# Tutorial: Binding the Mu Transposase Domain-Containing Protein of *Sutterella wadsworthensis*, One Mutation at a Time

Target, Mu transposase domain-containing protein (possibly one domain of it): MKLEQPRTMRLREETRKVDKTGLIQVDGRHYRVPDEYSQKDVQILMDDHSIMVYRKGDFVIELDKETSVYMPHCSA

Starting binder, a 90-residue minibinder and the first reference: MYEYQVKVLNKTKGEAFAFFAPSSAKTLSEDDVRRILANQFDVSPSRIIIEEMKYVPDPNAPDGSKLIQAKFYFDGDEYLAFPRRLPLPQ

In silico complex, binder last:
């Protein structure tokens, strides 16, 4: 590949509260974070494919927007 | 050569961005991260003060890959950097 200027994109930092079952909601979908963060606020940074979750500057987990969706009541 | 996506948060200003950077390192050292950041900010590596760097498990990465968290200072601001090695396309 030829070398070109690095692509840079701005990200949205948003705050989410983790519910009592360990889930956050992003764009109408639920994602599980480790339950030690239940009922705490976390911050997220998103791009087209992933959601990075952190709290007070410490990484929590990185989620794939497509494959990490939590579906507790998906039939069959 | 690997490609890394680096998410950066400026904690002082509440701003965030991401960029891509190549590296031959399969696992980035502190010096690798410093050079990647210095190149992105177009400064000498000595201007990037890494306070802390961790390799963090990602339970949603079934291949066992780890994420990197680097806390650094630059130009009076406190930052976080989260480099991630991208999988190669097929």
């Amino acid at each position: 590949m030829k070398l070109e200027q690095p692509r840079t994109m701005r990200l949205r930092e948003e705050t989410r509260k983790v519910d009592k079952t360990g889930l956050i909601q992003v764009d109408g979908r639920h994602y599980r974070v480790p339950d030690e963060y239940s009922q705490k606020d976390v911050q997220i940074l998103m791009d087209d494919h992933s959601i990075m979750v952190y709290r007070k500057g410490d990484f929590v987990i990185e989620l794939d927007k497509e494959t990490s969706v939590y579906m507790p009541h998906c039939s069959a | 050569m690997y490609e890394y996506q680096v998410k950066v948060l400026n904690k002082t200003k509440g701003e965030a961005f991401a960029f891509f950077a190549p590296s031959s390192a399969k696992t980035l050292s502190e010096d690798d991260v410093r050079r990647i950041l210095a190149n992105q900010f177009d400064v000498s590596p000595s201007r990037i003060i890494i306070e802390e760097m961790k390799y963090v498990p990602d339970p949603n990465a079934p291949d066992g890959s780890k994420l990197i968290q680097a806390k650094f200072y630059f130009d009076g601001d406190e930052y976080l950097a989260f480099p991630r090695r991208l999988p190669l396309p097929q």

Every structure and every binding outcome described here was computed; none was measured in a laboratory.

## Trial 1: D to Q at position 58, L to I at position 80

The binder's D58 sat in a loop close to the target's E62, two negative charges side by side. L80, on the last strand, packed against the target's G57. With both mutations, this binder was predicted to grip the target about the same, so the reference stayed as it was. Q58 only grazed E62, and I80 still packed on G57, but the binder's Q69 lost a hydrogen bond to the backbone of G57. Relief from the like charges may have been offset by that loss.

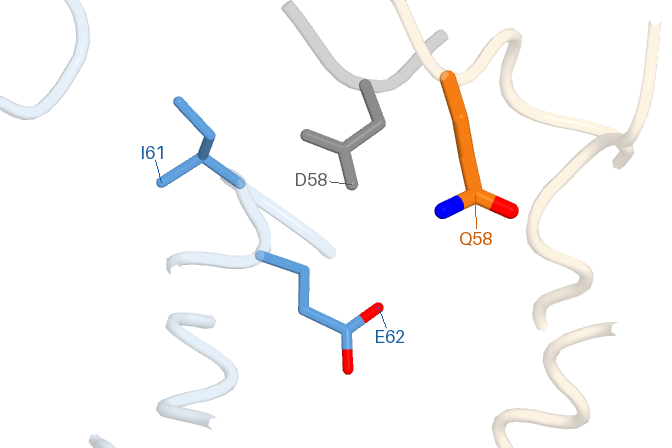
Close-up of D to Q at position 58, with the old side chain in gray, the new one in orange and the target's I61 and E62 in blue. Dashes in these pictures mark polar contacts in a single prediction; a bond that most other predictions lack is treated as absent in the text.

## Trial 2: S to N at position 24, Y to R at position 55

S24 lay in a loop and Y55 on the third strand, and neither had a lasting contact with the target. The double mutant was predicted to associate with the target more readily than the reference, and it became the new reference, carrying N24 and R55. Neither new residue touched the target. Elsewhere, the binder's D58 now packed on F59, N60 on I61 and L80 on Y54, while Q5 and K7 lost their polar contacts with D47. These shifts don't clearly explain the gain, and the two mutations can't be credited separately.

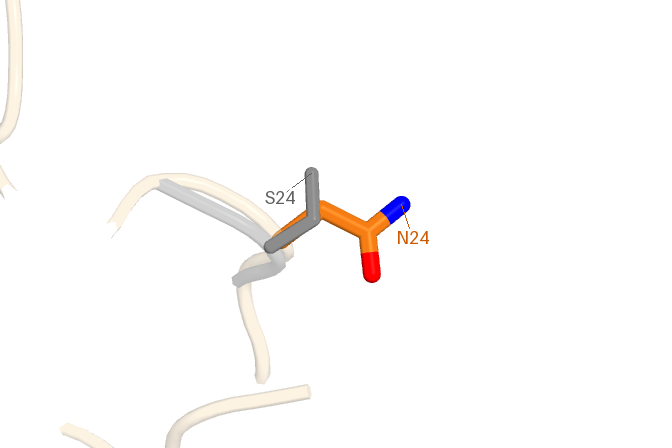
Close-up of S to N at position 24, with the old binder laid onto the new pose and no target residue close enough to be drawn.

## Trial 3: F to Q at position 20, F to L at position 82

F20 brushed the target's R7, while F82 packed on M52. The double mutant showed greatly reduced predicted binding to the target, and the reference was kept. The model could not place either new side chain reliably, so there are no new contacts to read. Both mutations removed an aromatic ring, which may have cost greasy surface, but the trial can't say which loss mattered more.

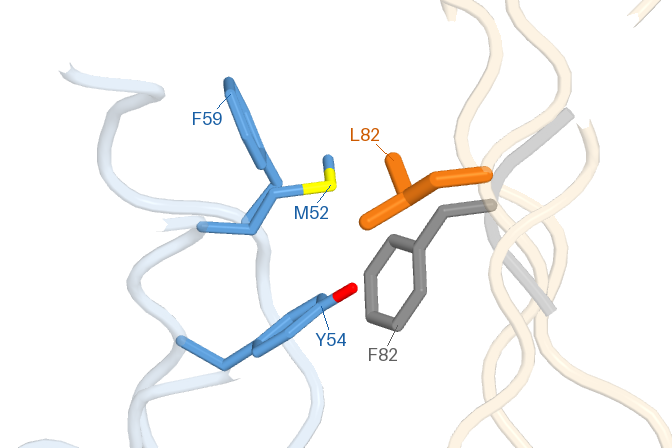
Close-up of F to L at position 82, with the target's M52, Y54 and F59.

## Trial 4: Q to E at position 5

In the reference, Q5 on the first strand had no lasting contact with the target. With E at position 5, this binder was predicted to grip the target about the same, and the reference did not change. E5 came near the target's D47 and E62, both also negative. That closeness offers no attraction, which may be why the new charge brought no benefit.

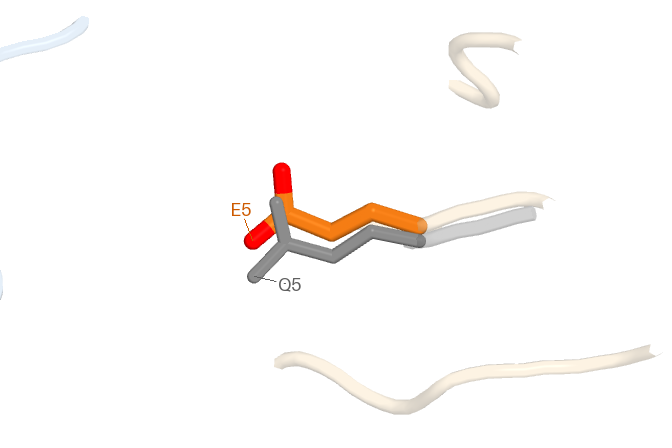
Close-up of Q to E at position 5, with no target residue close enough to be drawn.

## Trial 5: Q to E at position 5, P to I at position 83

The same Q5 mutation returned, now joined by one at P83, a residue on the last strand that did not touch the target. The pair was predicted to associate with the target far more readily than the reference, so E5 and I83 were both carried forward. E5 again sat near E62, and I83 made no target contact of its own. Its neighbor R84 now packed on E62, and the binder's D58 no longer crowded that residue, though P59 lost its packing on I61. Since Q to E alone had made little difference, the gain probably came from I83 or from the combination. Isoleucine suits a strand much better than proline does, so a steadier last strand is a plausible reason.

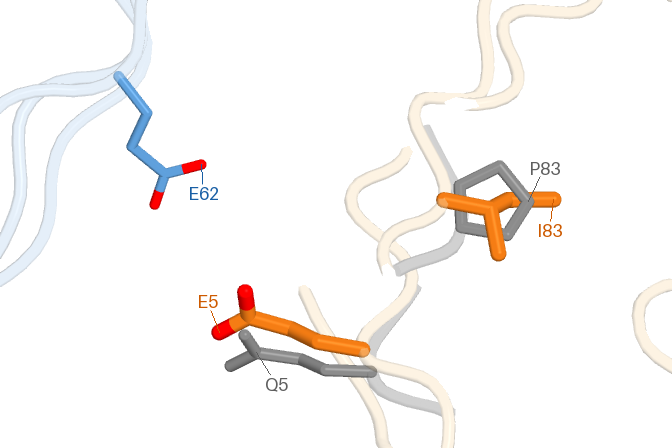
Close-up of Q to E at position 5 and P to I at position 83, with the target's E62.

## Trial 6: A to L at position 16, F to Y at position 82

A16 paired backbone to backbone with the target's L11 and packed against it. F82 packed on M52, Y54 and F59. The double mutant showed greatly reduced predicted binding, and the reference stayed. Neither new side chain could be placed reliably. Leucine added bulk at a close backbone pairing and tyrosine added a polar group to a greasy contact; either could have hurt, and the trial doesn't separate them.

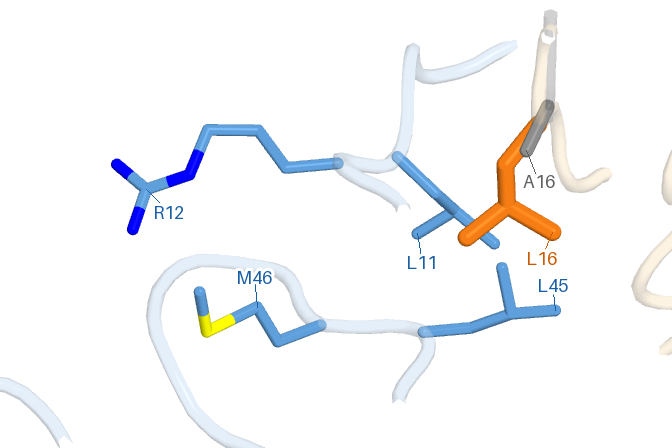
Close-up of A to L at position 16, with the variant laid onto the earlier design's pose and the target's L11, R12, L45 and M46.

## Trial 7: K to E at position 7

K7, on the first strand, packed on L11 and M52, hydrogen-bonded to S50 and formed a salt bridge with E62. With E at position 7, this binder was predicted to grip the target far worse, and the reference was kept. No trustworthy placement emerged for E7. The likely reason is charge: the mutation put a negative side chain where a positive one had been paired with the target's acid.

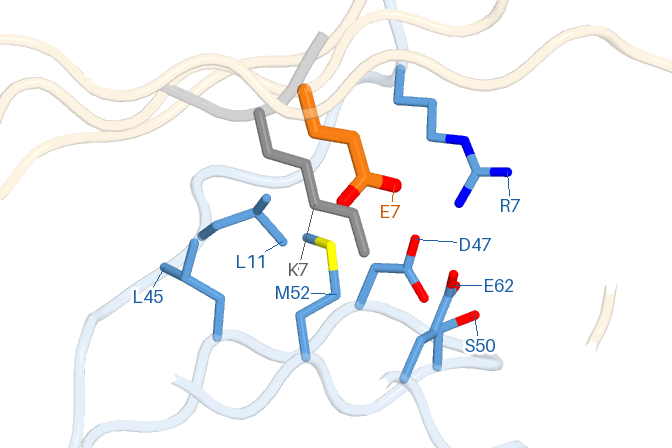
Close-up of K to E at position 7, with the target's R7, L11, L45, D47, S50, M52 and E62.

## Trial 8: E to S at position 15, A to L at position 18

E15 had no lasting target contact. A18 paired through its backbone with the target's M9 and packed on L11. The double mutant was predicted to associate with the target less readily than the reference, which remained in place. L18 kept the backbone bond and packed on both M9 and L11, but the binder's L9 lost its contact with L45. The larger side chain may have disturbed its surroundings, though S15 could also have contributed.

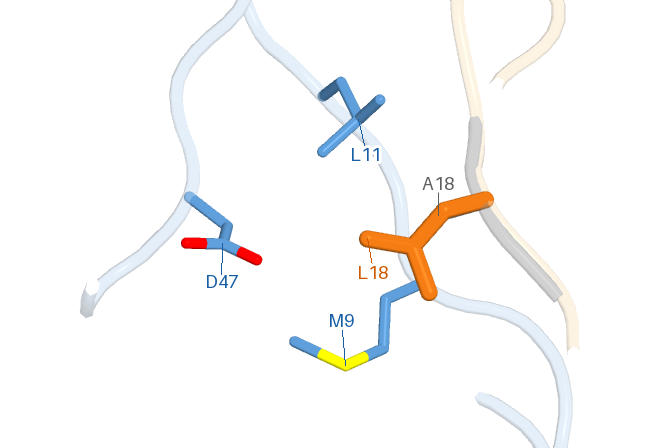
Close-up of A to L at position 18, with the target's M9, L11 and D47.

## Trial 9: F to S at position 19

F19 made only light contact with the target's R7 and T8. The variant with S at position 19 showed reduced predicted binding to the target, and the reference held. S19 touched the same two residues just as lightly, so the contacts don't explain the drop. Swapping a large aromatic side chain for a small polar one may have weakened the binder itself.

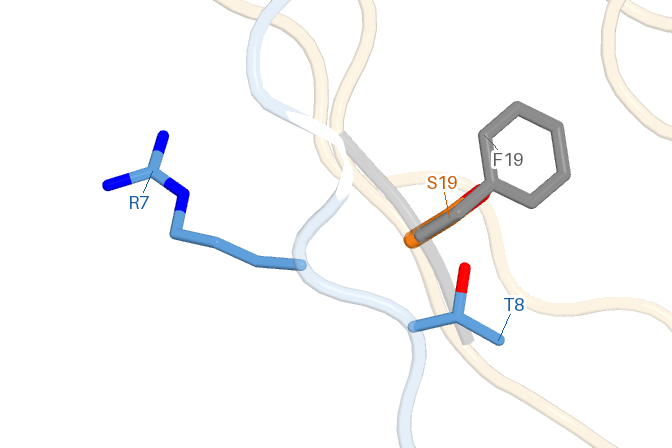
Close-up of F to S at position 19, with the target's R7 and T8.

## Trial 10: A to E at position 16, F to A at position 17

A16 held its backbone bond to L11, and F17 packed on the target's T8. With both mutations, this binder was predicted to grip the target far worse, and the reference was unchanged. E16 lost the backbone bond to L11, though its side chain bonded to the backbone of E13 and packed on L11 and L45. A17 touched L3 instead of T8. The lost backbone pairing is a likely part of the cause, but the two mutations can't be told apart.

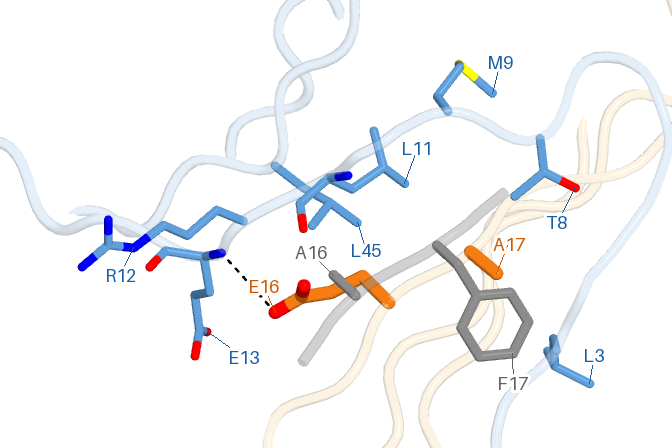
Close-up of A to E at position 16 and F to A at position 17, with the target's L3, T8, M9, L11, R12, E13 and L45.

## Trial 11: Q to E at position 69, R to K at position 84

Q69's side chain hydrogen-bonded to the backbone of G57 and F59 and to the side chain of the target's D58. R84 packed on E62 and formed a salt bridge with it. The double mutant was predicted to associate less readily than the reference, which was retained. K84 kept both of R84's contacts, while E69 lost the hydrogen bonds and faced D58 with a like charge. That makes E69 the likelier culprit, although the pair was never split.

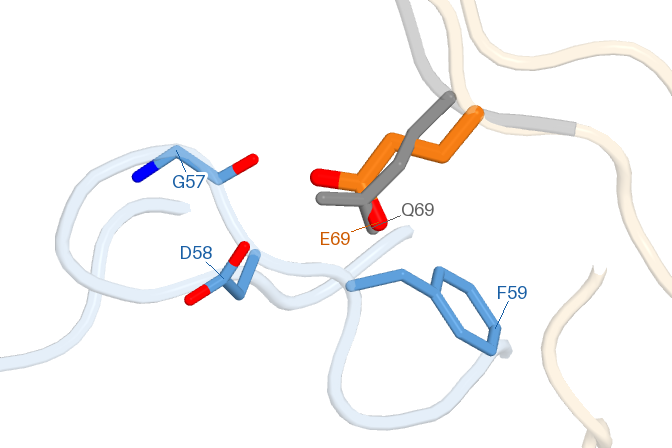
Close-up of Q to E at position 69, with the target's G57, D58 and F59.

## Trial 12: A to P at position 18

A18 still paired through its backbone with M9 and packed on L11. The variant with P at position 18 showed greatly reduced predicted binding, and the reference stayed. P18 had no lasting target contact, and K7 lost its packing on L11. A new salt bridge between the binder's K11 and the target's E13 did not make up for this. Proline fits poorly into backbone pairing between strands, which probably explains the result.

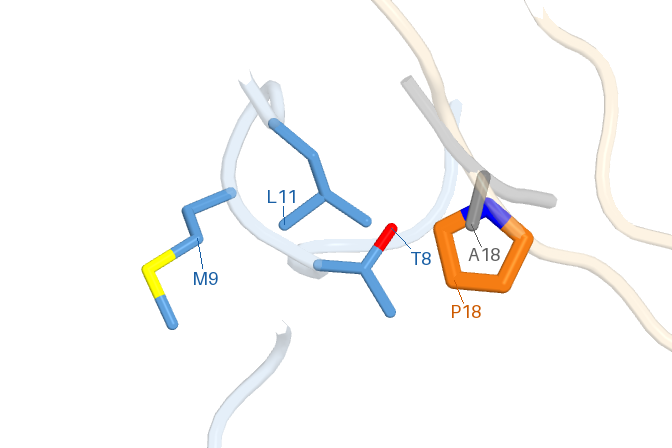
Close-up of A to P at position 18, with the target's T8, M9 and L11.

## Trial 13: Q to F at position 69

Q69 offered the same hydrogen bonds to G57, F59 and the target's D58. With F at position 69, this binder was predicted to grip the target far worse, and the reference was kept. F69 packed on D58 and F59, but all the hydrogen bonds were gone. A phenylalanine side chain has no polar group to replace them, the probable reason for the loss.

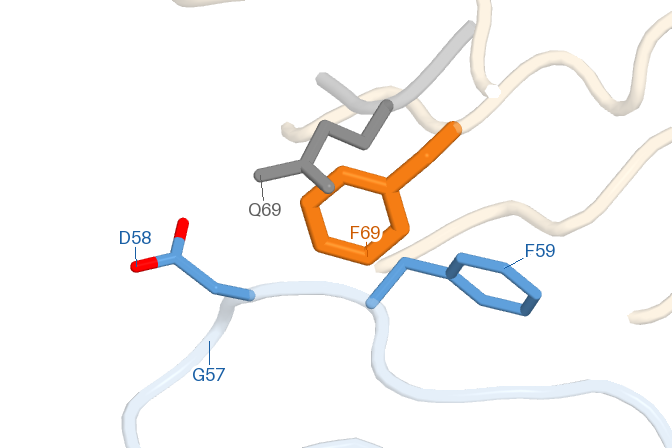
Close-up of Q to F at position 69, with the target's G57, D58 and F59.

## Trial 14: K to R at position 54, P to F at position 57

K54 formed a salt bridge with the target's D58, and P57 lightly touched F59. The double mutant was predicted to associate with the target as readily as the reference, which did not change. R54 kept the salt bridge and F57 touched F59 no more firmly than before. Keeping the positive charge at position 54 fits the even result.

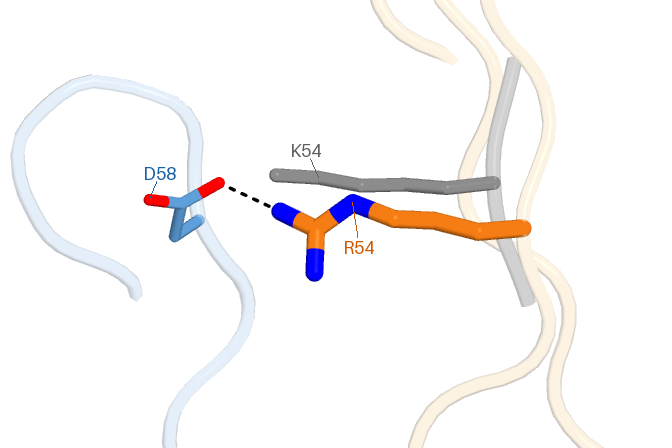
Close-up of K to R at position 54, with the target's D58.

## Trial 15: L to K at position 9

L9, on the first strand, packed on the target's E13, L45 and Y54. The variant with K at position 9 showed improved predicted binding and became the new reference, with K9 carried forward. K9 gave up L45 and Y54 but stayed packed on E13 and formed a salt bridge with it. The opposite charges probably outweighed the lost greasy contact.

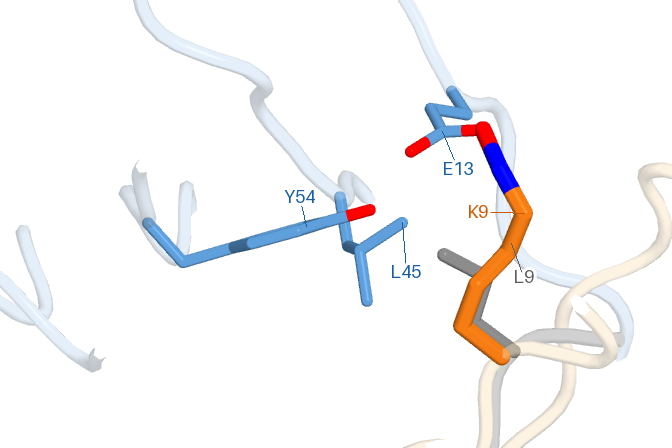
Close-up of L to K at position 9, with the target's E13, L45 and Y54.

## Trial 16: A to W at position 16, R to Y at position 84

A16 kept its backbone bond to L11, and R84 its salt bridge with E62. With both mutations, this binder was predicted to grip the target far worse, and the reference remained. W16 preserved the backbone bond, packed on L11, E13, L45 and Y54, and hydrogen-bonded to Y54. Y84 merely skimmed E62, however, and K7 lost its bonds to S50 and E62. Losing positive charge beside E62 may have outweighed the extra contact, though W16's bulk could also be to blame.

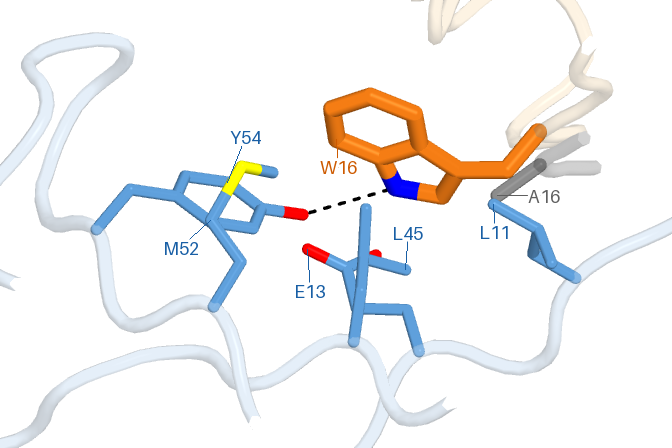
Close-up of A to W at position 16, with the target's L11, E13, L45, M52 and Y54.

## Trial 17: D to N at position 31, I to V at position 49

D31 lay on the helix and I49 on the third strand, both without lasting target contact. The double mutant was predicted to associate as readily as the reference, which stayed in place. N31 and V49 made no target contacts either. Both swaps were close in size and away from the interface, which fits the small effect.

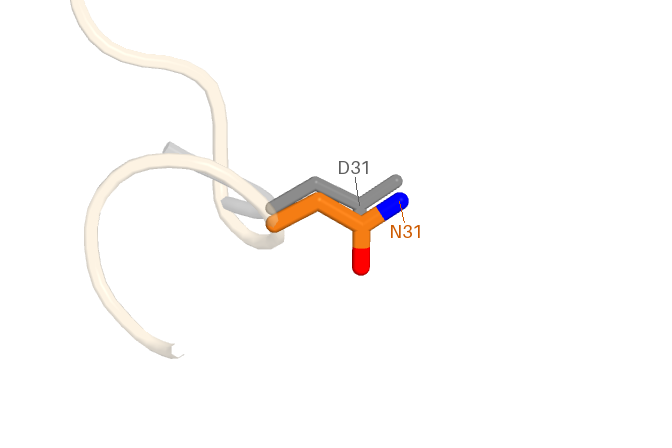
Close-up of D to N at position 31, with no target residue close enough to be drawn.

## Trial 18: N to I at position 60

N60, in a loop, packed on I61 and hydrogen-bonded through its side chain to the backbone of E62. The variant with I at position 60 showed reduced predicted binding, and the reference was kept. I60 packed on E62 but lost the hydrogen bond, and the binder's D58 no longer packed on F59. Isoleucine's side chain cannot hydrogen-bond, the likely reason for the drop.

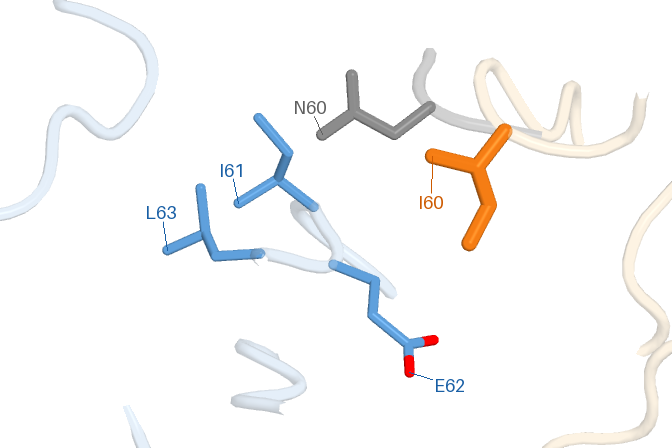
Close-up of N to I at position 60, with the target's I61, E62 and L63.

## The best design

The best design overall was the one from trial 15, carrying N24, R55, E5, I83 and K9. It was predicted to bind far better than the starting binder.

Final binder: MYEYEVKVKNKTKGEAFAFFAPSNAKTLSEDDVRRILANQFDVSPSRIIIEEMKRVPDPNAPDGSKLIQAKFYFDGDEYLAFIRRLPLPQ

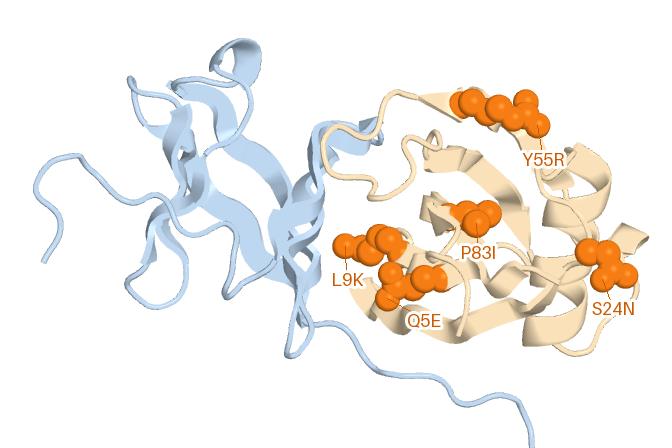
The whole final complex, with the target in pale blue, the binder in pale orange and the side chains that differ from the start as orange spheres.

## What this target wants from a binder

The predictions favor positive side chains facing the target's acids. K7 serves E62, K9 serves E13, K54 serves the target's D58 and R84 serves E62. Reversing the charge at position 7 was very costly, and adding one at position 9 helped, each as a single mutation. Lysine and arginine both kept the salt bridge at position 54. The case for arginine at position 84 is less certain, because its replacements always came with another mutation.

They also favor small residues where the second strand pairs with the target. Leucine, glutamate and tryptophan at position 16 all went with large losses, though always alongside a second mutation. At position 18, proline alone was very harmful, and leucine did worse in a pair.

Polar side chains that reach the target's backbone deserve protection: Q69 at G57 and F59, and N60 at E62. Greasy replacements at either position weakened predicted binding. Aromatic residues seem worth keeping too, clearly at position 19 and probably at position 82, where F82 covers M52, Y54, G57 and F59.

Residues away from the target can still matter, as the pairing that brought in I83 suggests. What to avoid is negative charge at position 7 and probably at 69, proline at position 18, and the assumption that more contact means tighter binding: W16 and F69 both packed on the target, yet their variants were predicted to be far worse.